The target was a DUF2188 domain-containing protein: MQTAKWDFQITQPEQDGDEWRIGYTLISPIAGVPSERIAIDERFHSAHGAIAEATRLAQIHVADLNGEAPTFERPSDSEVPFDKDQRF

The starting binder was a nanobody (VHH): EVQLVESGGGLVQPGGSLRLSCAASGFIFRVFSMSWVRQAPGKGLEWIGRINHRGTTDYNPSLKSLVTISRDNSKNTLYLQMNSLRAEDTATYYCARINGYDPLAFDIWGQGTTVTVSS

Predicted starting complex, target first:
């Protein structure tokens, strides 16, 4: 008996002016449980950058759904209380 | 079970400050954008702002100087800091999870916490 696991598929990057938007679909391993579309709330300046971030987030997401340790996670998952653009 | 639970509401004096919390459970918080919305008695919904997975924020221009949205992914918690509170800030405050490109594309909604600004 195979253990069913969630998987993902990156959506096609969509261009809006000189920026790009992207998401991913979570593919359900369970009959009757639908796949879920996740939109990433970020604007990218290249399609390849969009694909890279969508892949990273999707991998984190499916690992959590499958009960596995995250892969490709950044060194810290905590956010600073300020906007990212207020770097020191 | 997927939940958002707001807390920290209550009675506060005009000019005061208050921090609201939104505890998330049942989903992987750090990959989602989150939003705060409020509804004053007898009024429609007013968008306050949002924060994405990287911590980038976007605010309602009319509230931008009075509010700060932050998140702590290690605690699965979203925060709203409000300063210089006035009577018109009396409302029920909701946190919501965004899933869409529209800043109002909420797919999960909390039950709300009530803030009353009165002397």
């Amino acid at each position: 008996m195979q253990t069913a696991k969630w998987d993902f598929q990156i959506t096609q990057p969509e261009q809006d002016g000189d920026e790009w938007r992207i998401g991913y679909t979570l593919i359900s391993p369970i009959a009757g449980v639908p796949s879920e579309r996740i939109a990433i709330d970020e604007r990218f300046h290249s399609a390849h950058g969009a694909i890279a971030e969508a892949t990273r987030l999707a991998q984190i997401h499916v690992a959590d759904l499958n009960g596995e340790a995250p892969t490709f996670e950044r060194p810290s998952d905590s956010e600073v209380p300020f906007d990212k653009d207020q770097r020191f | 079970e997927v939940q958002l639970v707001e807390s920290g509401g209550g009675l506060v004096q005009p000019g005061g400050s208050l921090r609201l919390s939104c505890a998330a459970s049942g989903f992987i918080f750090r990959v989602f954008s989150m939003s705060w919305v409020r509804q004053a008695p007898g009024k429609g919904l007013e968008w306050i702002g949002r924060i994405n997975h990287r911590g980038t924020t976007d605010y309602n221009p009319s509230l931008k100087s009075l509010v700060t949205i932050s998140r702590d992914n290690s605690k699965n918690t979203l925060y709203l800091q409000m300063n210089s509170l006035r009577a018109e800030d009396t409302a029920t405050y909701y946190c919501a999870r965004i899933n869409g490109y529209d800043p109002l594309a909420f797919d999960i909604w909390g039950q709300g916490t009530t803030v009353t600004v009165s002397s």

The site spanned a helical face of the target (E53 to L65), neighbouring strands (R21 to Y24 and E36 to I40) and an acidic loop (D41 and E42). The nanobody's CDR1 lay mainly against the helix, CDR2 against the loop and nearby E53, and CDR3 along the strands. Numbering is sequential along each chain and follows no antibody scheme.

All structures and binding outcomes here are computational predictions, not measurements. Each variant was built from and compared with the baseline, the best design up to that point.

## Variant 1: N52S

Swapping N52 for serine in CDR2 was predicted to impair binding. The asparagine had rested against target D41 and hydrogen-bonded to its backbone, whereas the variant could not be placed reliably. Serine may be too short to make that bond.

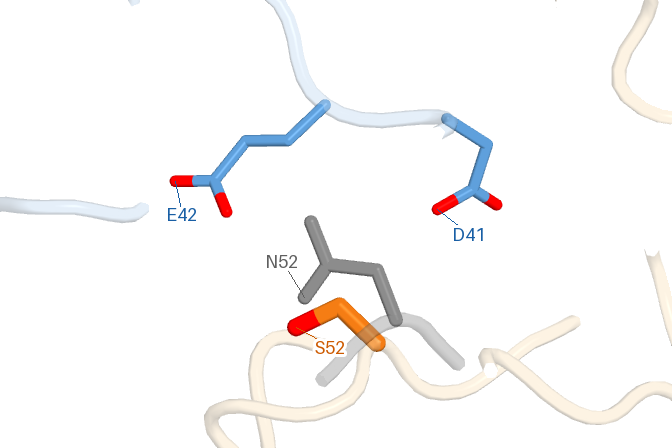
N52S is shown near target D41 and E42, with the old side chain gray, the new one orange and target residues blue. The close-ups each come from a single predicted structure, whose polar contacts are dashed; the text counts only contacts that most of the models share.

## Variant 2: I28T

With I28T in CDR1, predicted binding was greatly improved. Isoleucine had lain against target I60, H61 and D64. Threonine kept the H61 and D64 contacts and added a hydrogen bond to D64, suggesting that a small hydroxyl-bearing residue suits this acidic neighbour. The pose also shifted: binder R30 met target I60, and binder Y101 lost its backbone hydrogen bond to target R21. I28T entered the baseline.

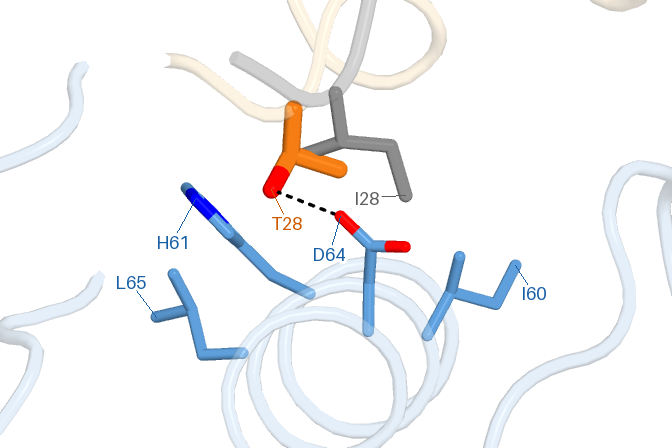
I28T is shown with target I60, H61, D64 and L65.

## Variant 3: R97K

The CDR3 swap R97K reduced predicted binding. In the baseline, arginine formed a salt bridge with target E36. Lysine found no lasting partner, the pose moved, and binder Y101 lost its packing against target I22. Since the charge was preserved, arginine's reach and broad guanidinium group probably mattered.

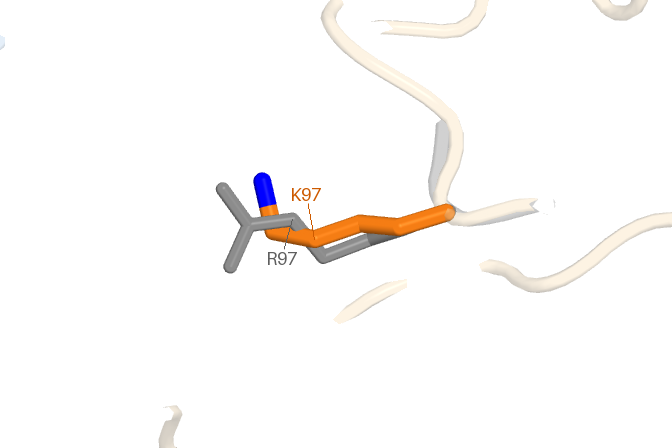
R97K is shown with the old binder laid onto the new pose and no target residue close enough to draw.

## Variant 4: Y101Q

Y101Q, also in CDR3, was predicted to impair binding. Tyrosine had covered target R21, I22 and A39, hydrogen-bonding to R37 and the I22 backbone. Glutamine only grazed R21 and A39, so a flexible amide seemed a poor substitute for the ring.

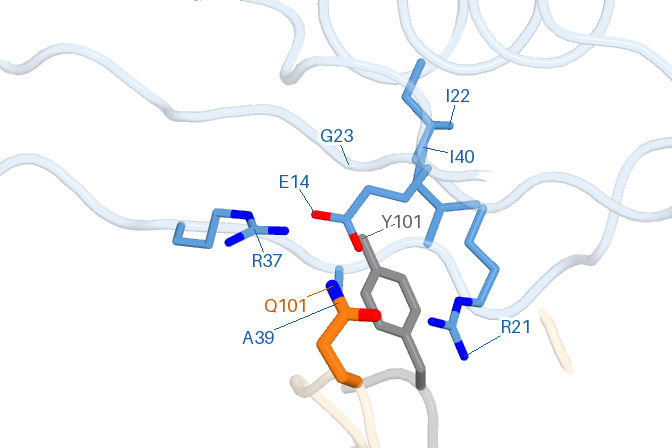
Y101Q is shown among target residues including R21, I22, R37 and A39.

## Variant 5: I98L, G100A, Y101A

Together, I98L, G100A and Y101A improved predicted binding. In a shifted pose, L98 settled against target D41, which isoleucine had only brushed. Binder position 100 still made little contact with target A39, and A101 gave up the tyrosine's hydrogen bonds and most of its packing. Leucine's fit or a less flexible CDR3 might have outweighed that loss, but no swap could be credited individually. All three were carried forward.

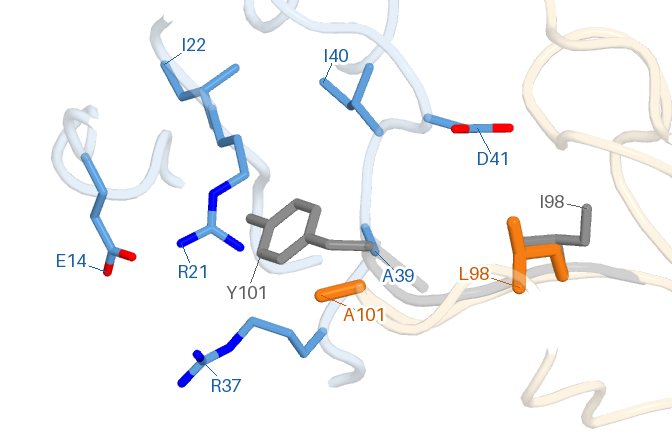
Y101A and I98L are shown with target residues including R21, I22, A39 and D41.

## Variant 6: R30K, L98D, N99Y

Predicted binding fell sharply with R30K, L98D and N99Y, and no dependable pose emerged. Binder R30 had contacted target I60 and E73, L98 had leaned on target D41, and N99 had hydrogen-bonded to the target backbone at R37 and A39. Aspartate could repel D41 and tyrosine could crowd the strand, though these effects were not separated.

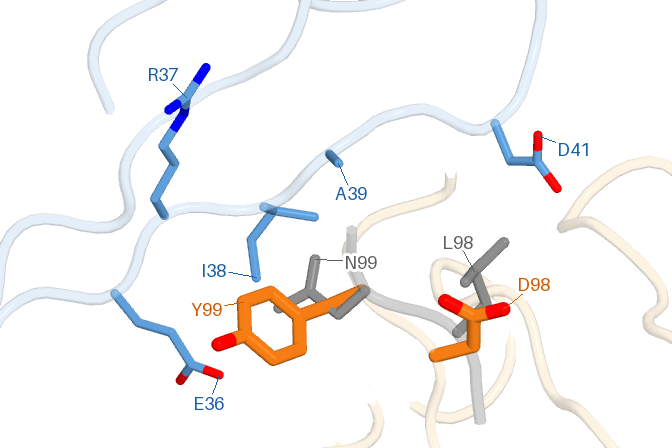
N99Y and L98D are shown with target E36 to A39 and D41.

## Variant 7: S33G, N52D, H53Y

Combining S33G, N52D and H53Y was predicted to impair binding severely. Binder S33 and N52 had hydrogen-bonded to target D41, and binder H53 to target E42 and E53. The variant's placement was uncertain. Disrupting this network while adding negative charge beside an acidic loop was a plausible cause.

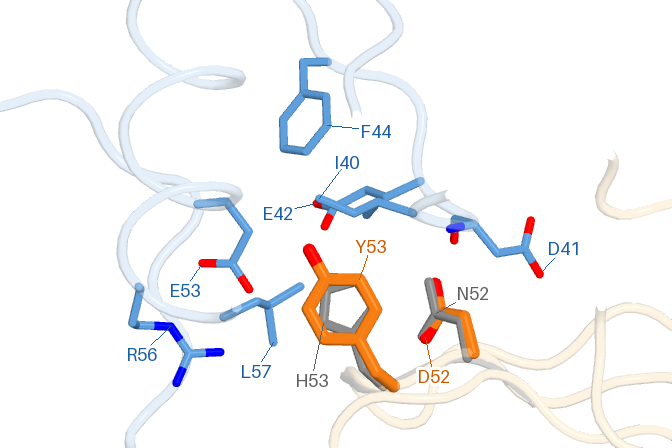
H53Y and N52D are laid onto the earlier pose, near target D41, E42, E53 and L57.

## Variant 8: R30K

On its own, R30K in CDR1 greatly reduced predicted binding. Arginine had lain against target I60 and formed a salt bridge with E73, while lysine yielded no convincing complex. Positive charge alone was apparently insufficient. This swap could have accounted for the loss in variant 6, leaving the effects of L98D and N99Y unresolved.

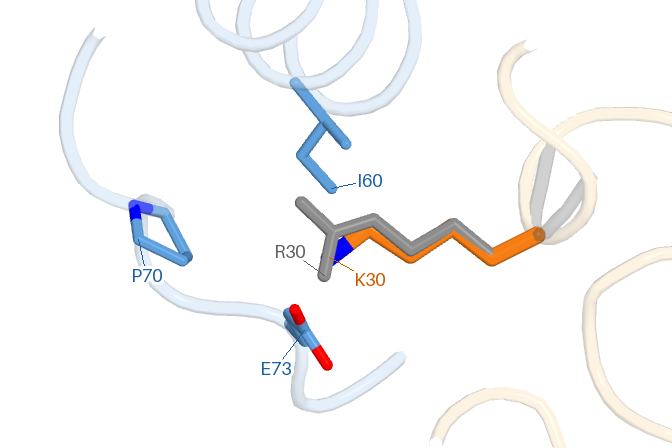
R30K is laid onto the earlier pose, beside target I60, P70 and E73.

## Variant 9: T28R, R50N, A100G

The swaps T28R, R50N and A100G brought a large drop in predicted binding. They removed the threonine that hydrogen-bonded to target D64, the arginine that paired with target D41, and an alanine that skimmed target A39. Losing either polar interaction could have been costly, but there was no trustworthy pose to inspect.

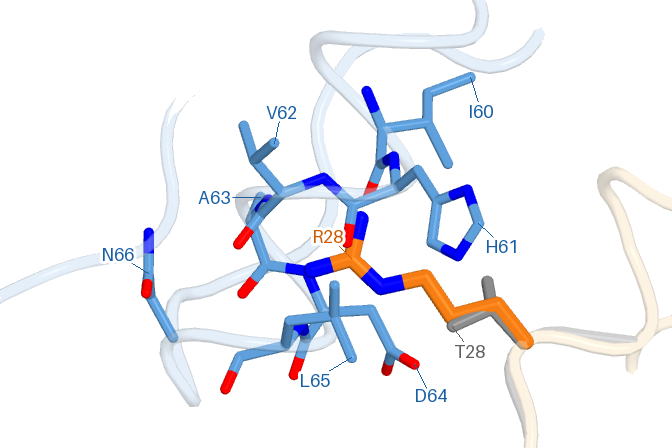
T28R is laid onto the earlier pose, along target I60 to N66.

## Variant 10: V31T

V31T in CDR1 was predicted to impair binding strongly. Valine had nestled against L57 and H61 on the target helix, and with threonine the binder had no well-defined position. The two side chains are similar in shape, so the likely cost was putting a hydroxyl into a largely nonpolar contact.

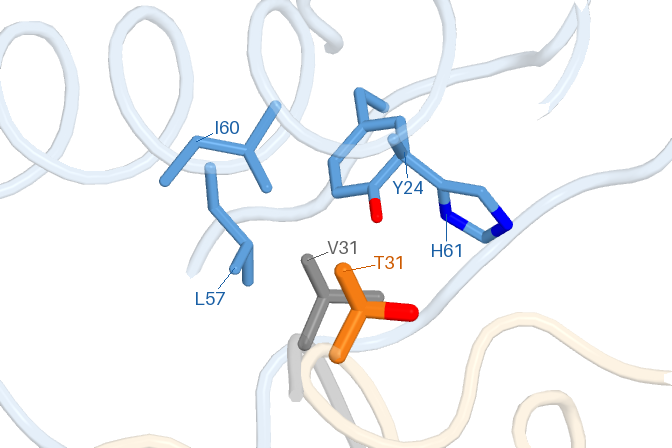
V31T is shown with target Y24, L57, I60 and H61.

## Variant 11: T28Y, H53L, A101L

Predicted binding was much reduced by T28Y, H53L and A101L, and the new contacts could not be established. Leucine could not reproduce the hydrogen bonds from binder H53 to target E42 and E53, and tyrosine may have been too bulky beside target H61 and D64. Binder A101 had offered little contact, and the effect of its swap remained unknown.

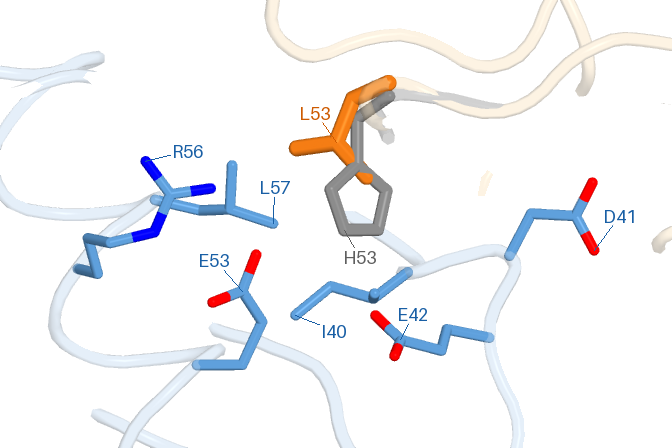
H53L is laid onto the earlier pose, near target E42, E53 and L57.

## Variant 12: F32I, R54W, N99D

F32I, R54W and N99D were jointly predicted to weaken binding greatly, leaving the pose unresolved. Binder F32 had pressed against target I38 and H61, R54 had formed salt bridges with target E42 and E53, and N99 had hydrogen-bonded to the target strand. Losing the ring, the positive charge or the amide donor could each have contributed.

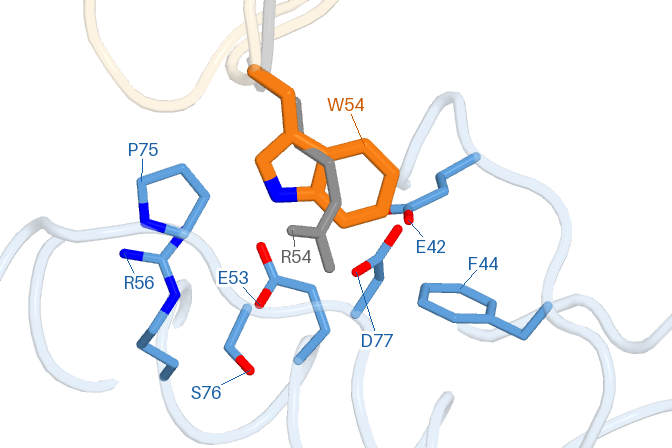
R54W is laid onto the earlier pose, among target residues including E42, F44, E53 and R56.

## Variant 13: T28S, N52R, R54N

With T28S, N52R and R54N, predicted binding dropped steeply, and the binder could not be positioned with certainty. Serine retained a hydroxyl that might still reach target D64. The CDR2 swaps were chemically more drastic, putting a long side chain beside target D41 and removing the charge that paired with target E42 and E53, but neither was tested alone.

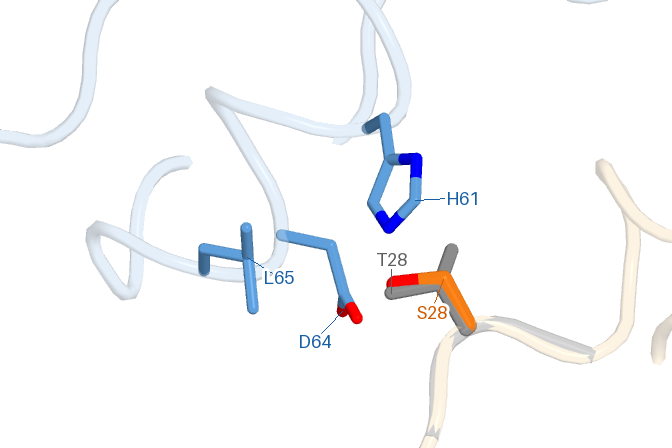
T28S is laid onto the earlier pose, next to target H61, D64 and L65.

## Variant 14: A101F

A101F in CDR3 was predicted to improve binding. Alanine had scarcely reached target R21 and A39, whereas phenylalanine, in an adjusted pose, packed against both and against I22. Tyrosine had once covered the same patch, suggesting that an aromatic ring helps here even without a hydroxyl. F101 joined the baseline.

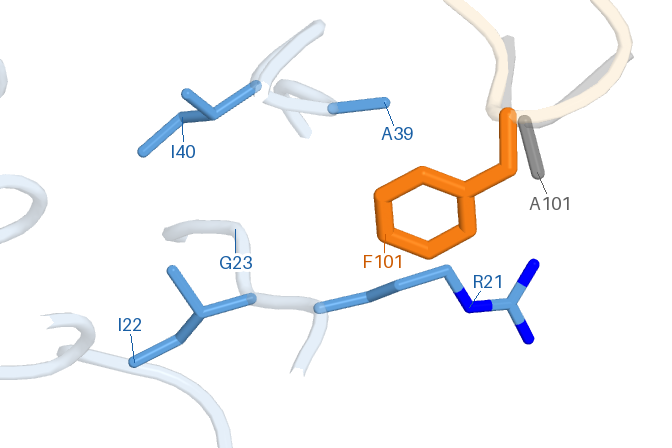
A101F is shown with target R21, I22, G23, A39 and I40.

## Variant 15: A100I

The neighbouring swap, A100I, sharply reduced predicted binding. Alanine had made only glancing contact with target A39, and isoleucine gave no reliable pose, so the contacts did not explain the loss. A bulky, branched residue may have distorted CDR3.

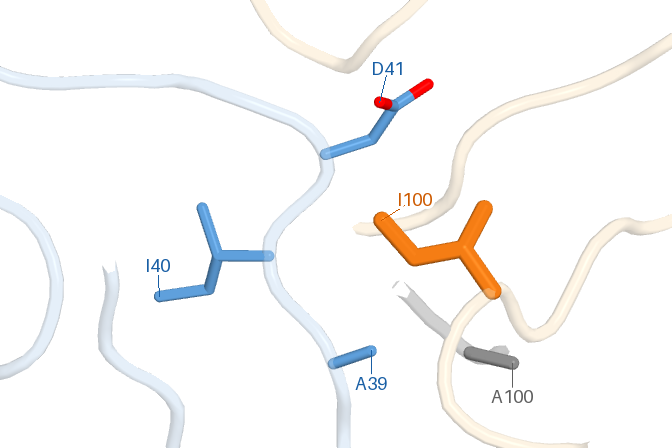
A100I is shown with target A39, I40 and D41.

## Variant 16: T28I, V31Y, R97L

A large loss of binding was predicted for T28I, V31Y and R97L, with no clear arrangement of the complex. T28I undid the swap that had supplied a hydrogen bond to target D64. V31Y put a large ring where valine had fitted against target L57 and H61, and R97L removed the partner of target E36. Any of these could have contributed.

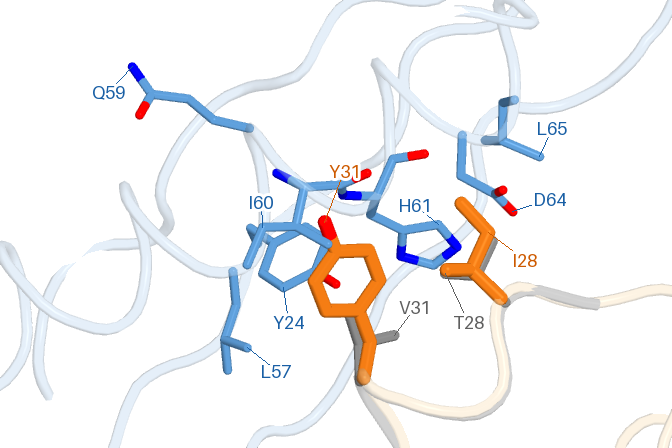
V31Y and T28I are laid onto the earlier pose, near target L57, I60, H61 and D64.

## The final design and what the target favored

The best design overall was variant 14: EVQLVESGGGLVQPGGSLRLSCAASGFTFRVFSMSWVRQAPGKGLEWIGRINHRGTTDYNPSLKSLVTISRDNSKNTLYLQMNSLRAEDTATYYCARLNAFDPLAFDIWGQGTTVTVSS

It differed from the start by I28T, I98L, G100A and Y101F, and its predicted binding was greatly improved, with a confidently modelled interface.

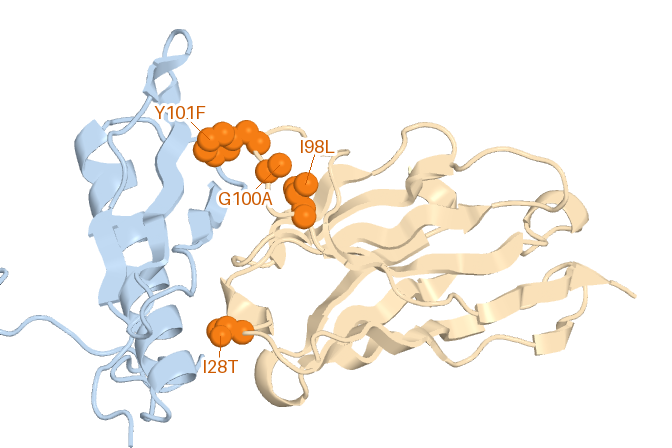
The final complex is shown with the target pale blue, the binder pale orange and side chains that differ from the start as orange spheres.

Along the target helix, the predictions favored threonine at binder position 28, hydrogen-bonded to target D64, and nonpolar valine at 31 against target L57 and H61, with binder F32 packed nearby. Arginine was strongly preferred to lysine at binder position 30, although in the final model it kept only its packing against target I60, without the E73 salt bridge.

Around target D41, E42 and E53, the favored designs offered hydrogen bonds from binder S33, N52 and H53 and positive charge from R50 and R54. Of these, only N52 was swapped alone, so support for the others rested on contacts and combined swaps.

In CDR3, the predictions favored arginine at 97 to pair with target E36 and an aromatic ring at 101 over target R21, I22 and A39. Between them, the best design kept L98 against target D41, N99 bonded to the strand backbone, and a small residue at 100.

The predictions argued against lysine at binder positions 30 and 97, a hydroxyl at 31, a shorter side chain at 52, bulk at 100 and glutamine in place of the ring at 101. On this target, even conservative swaps could carry a large predicted cost.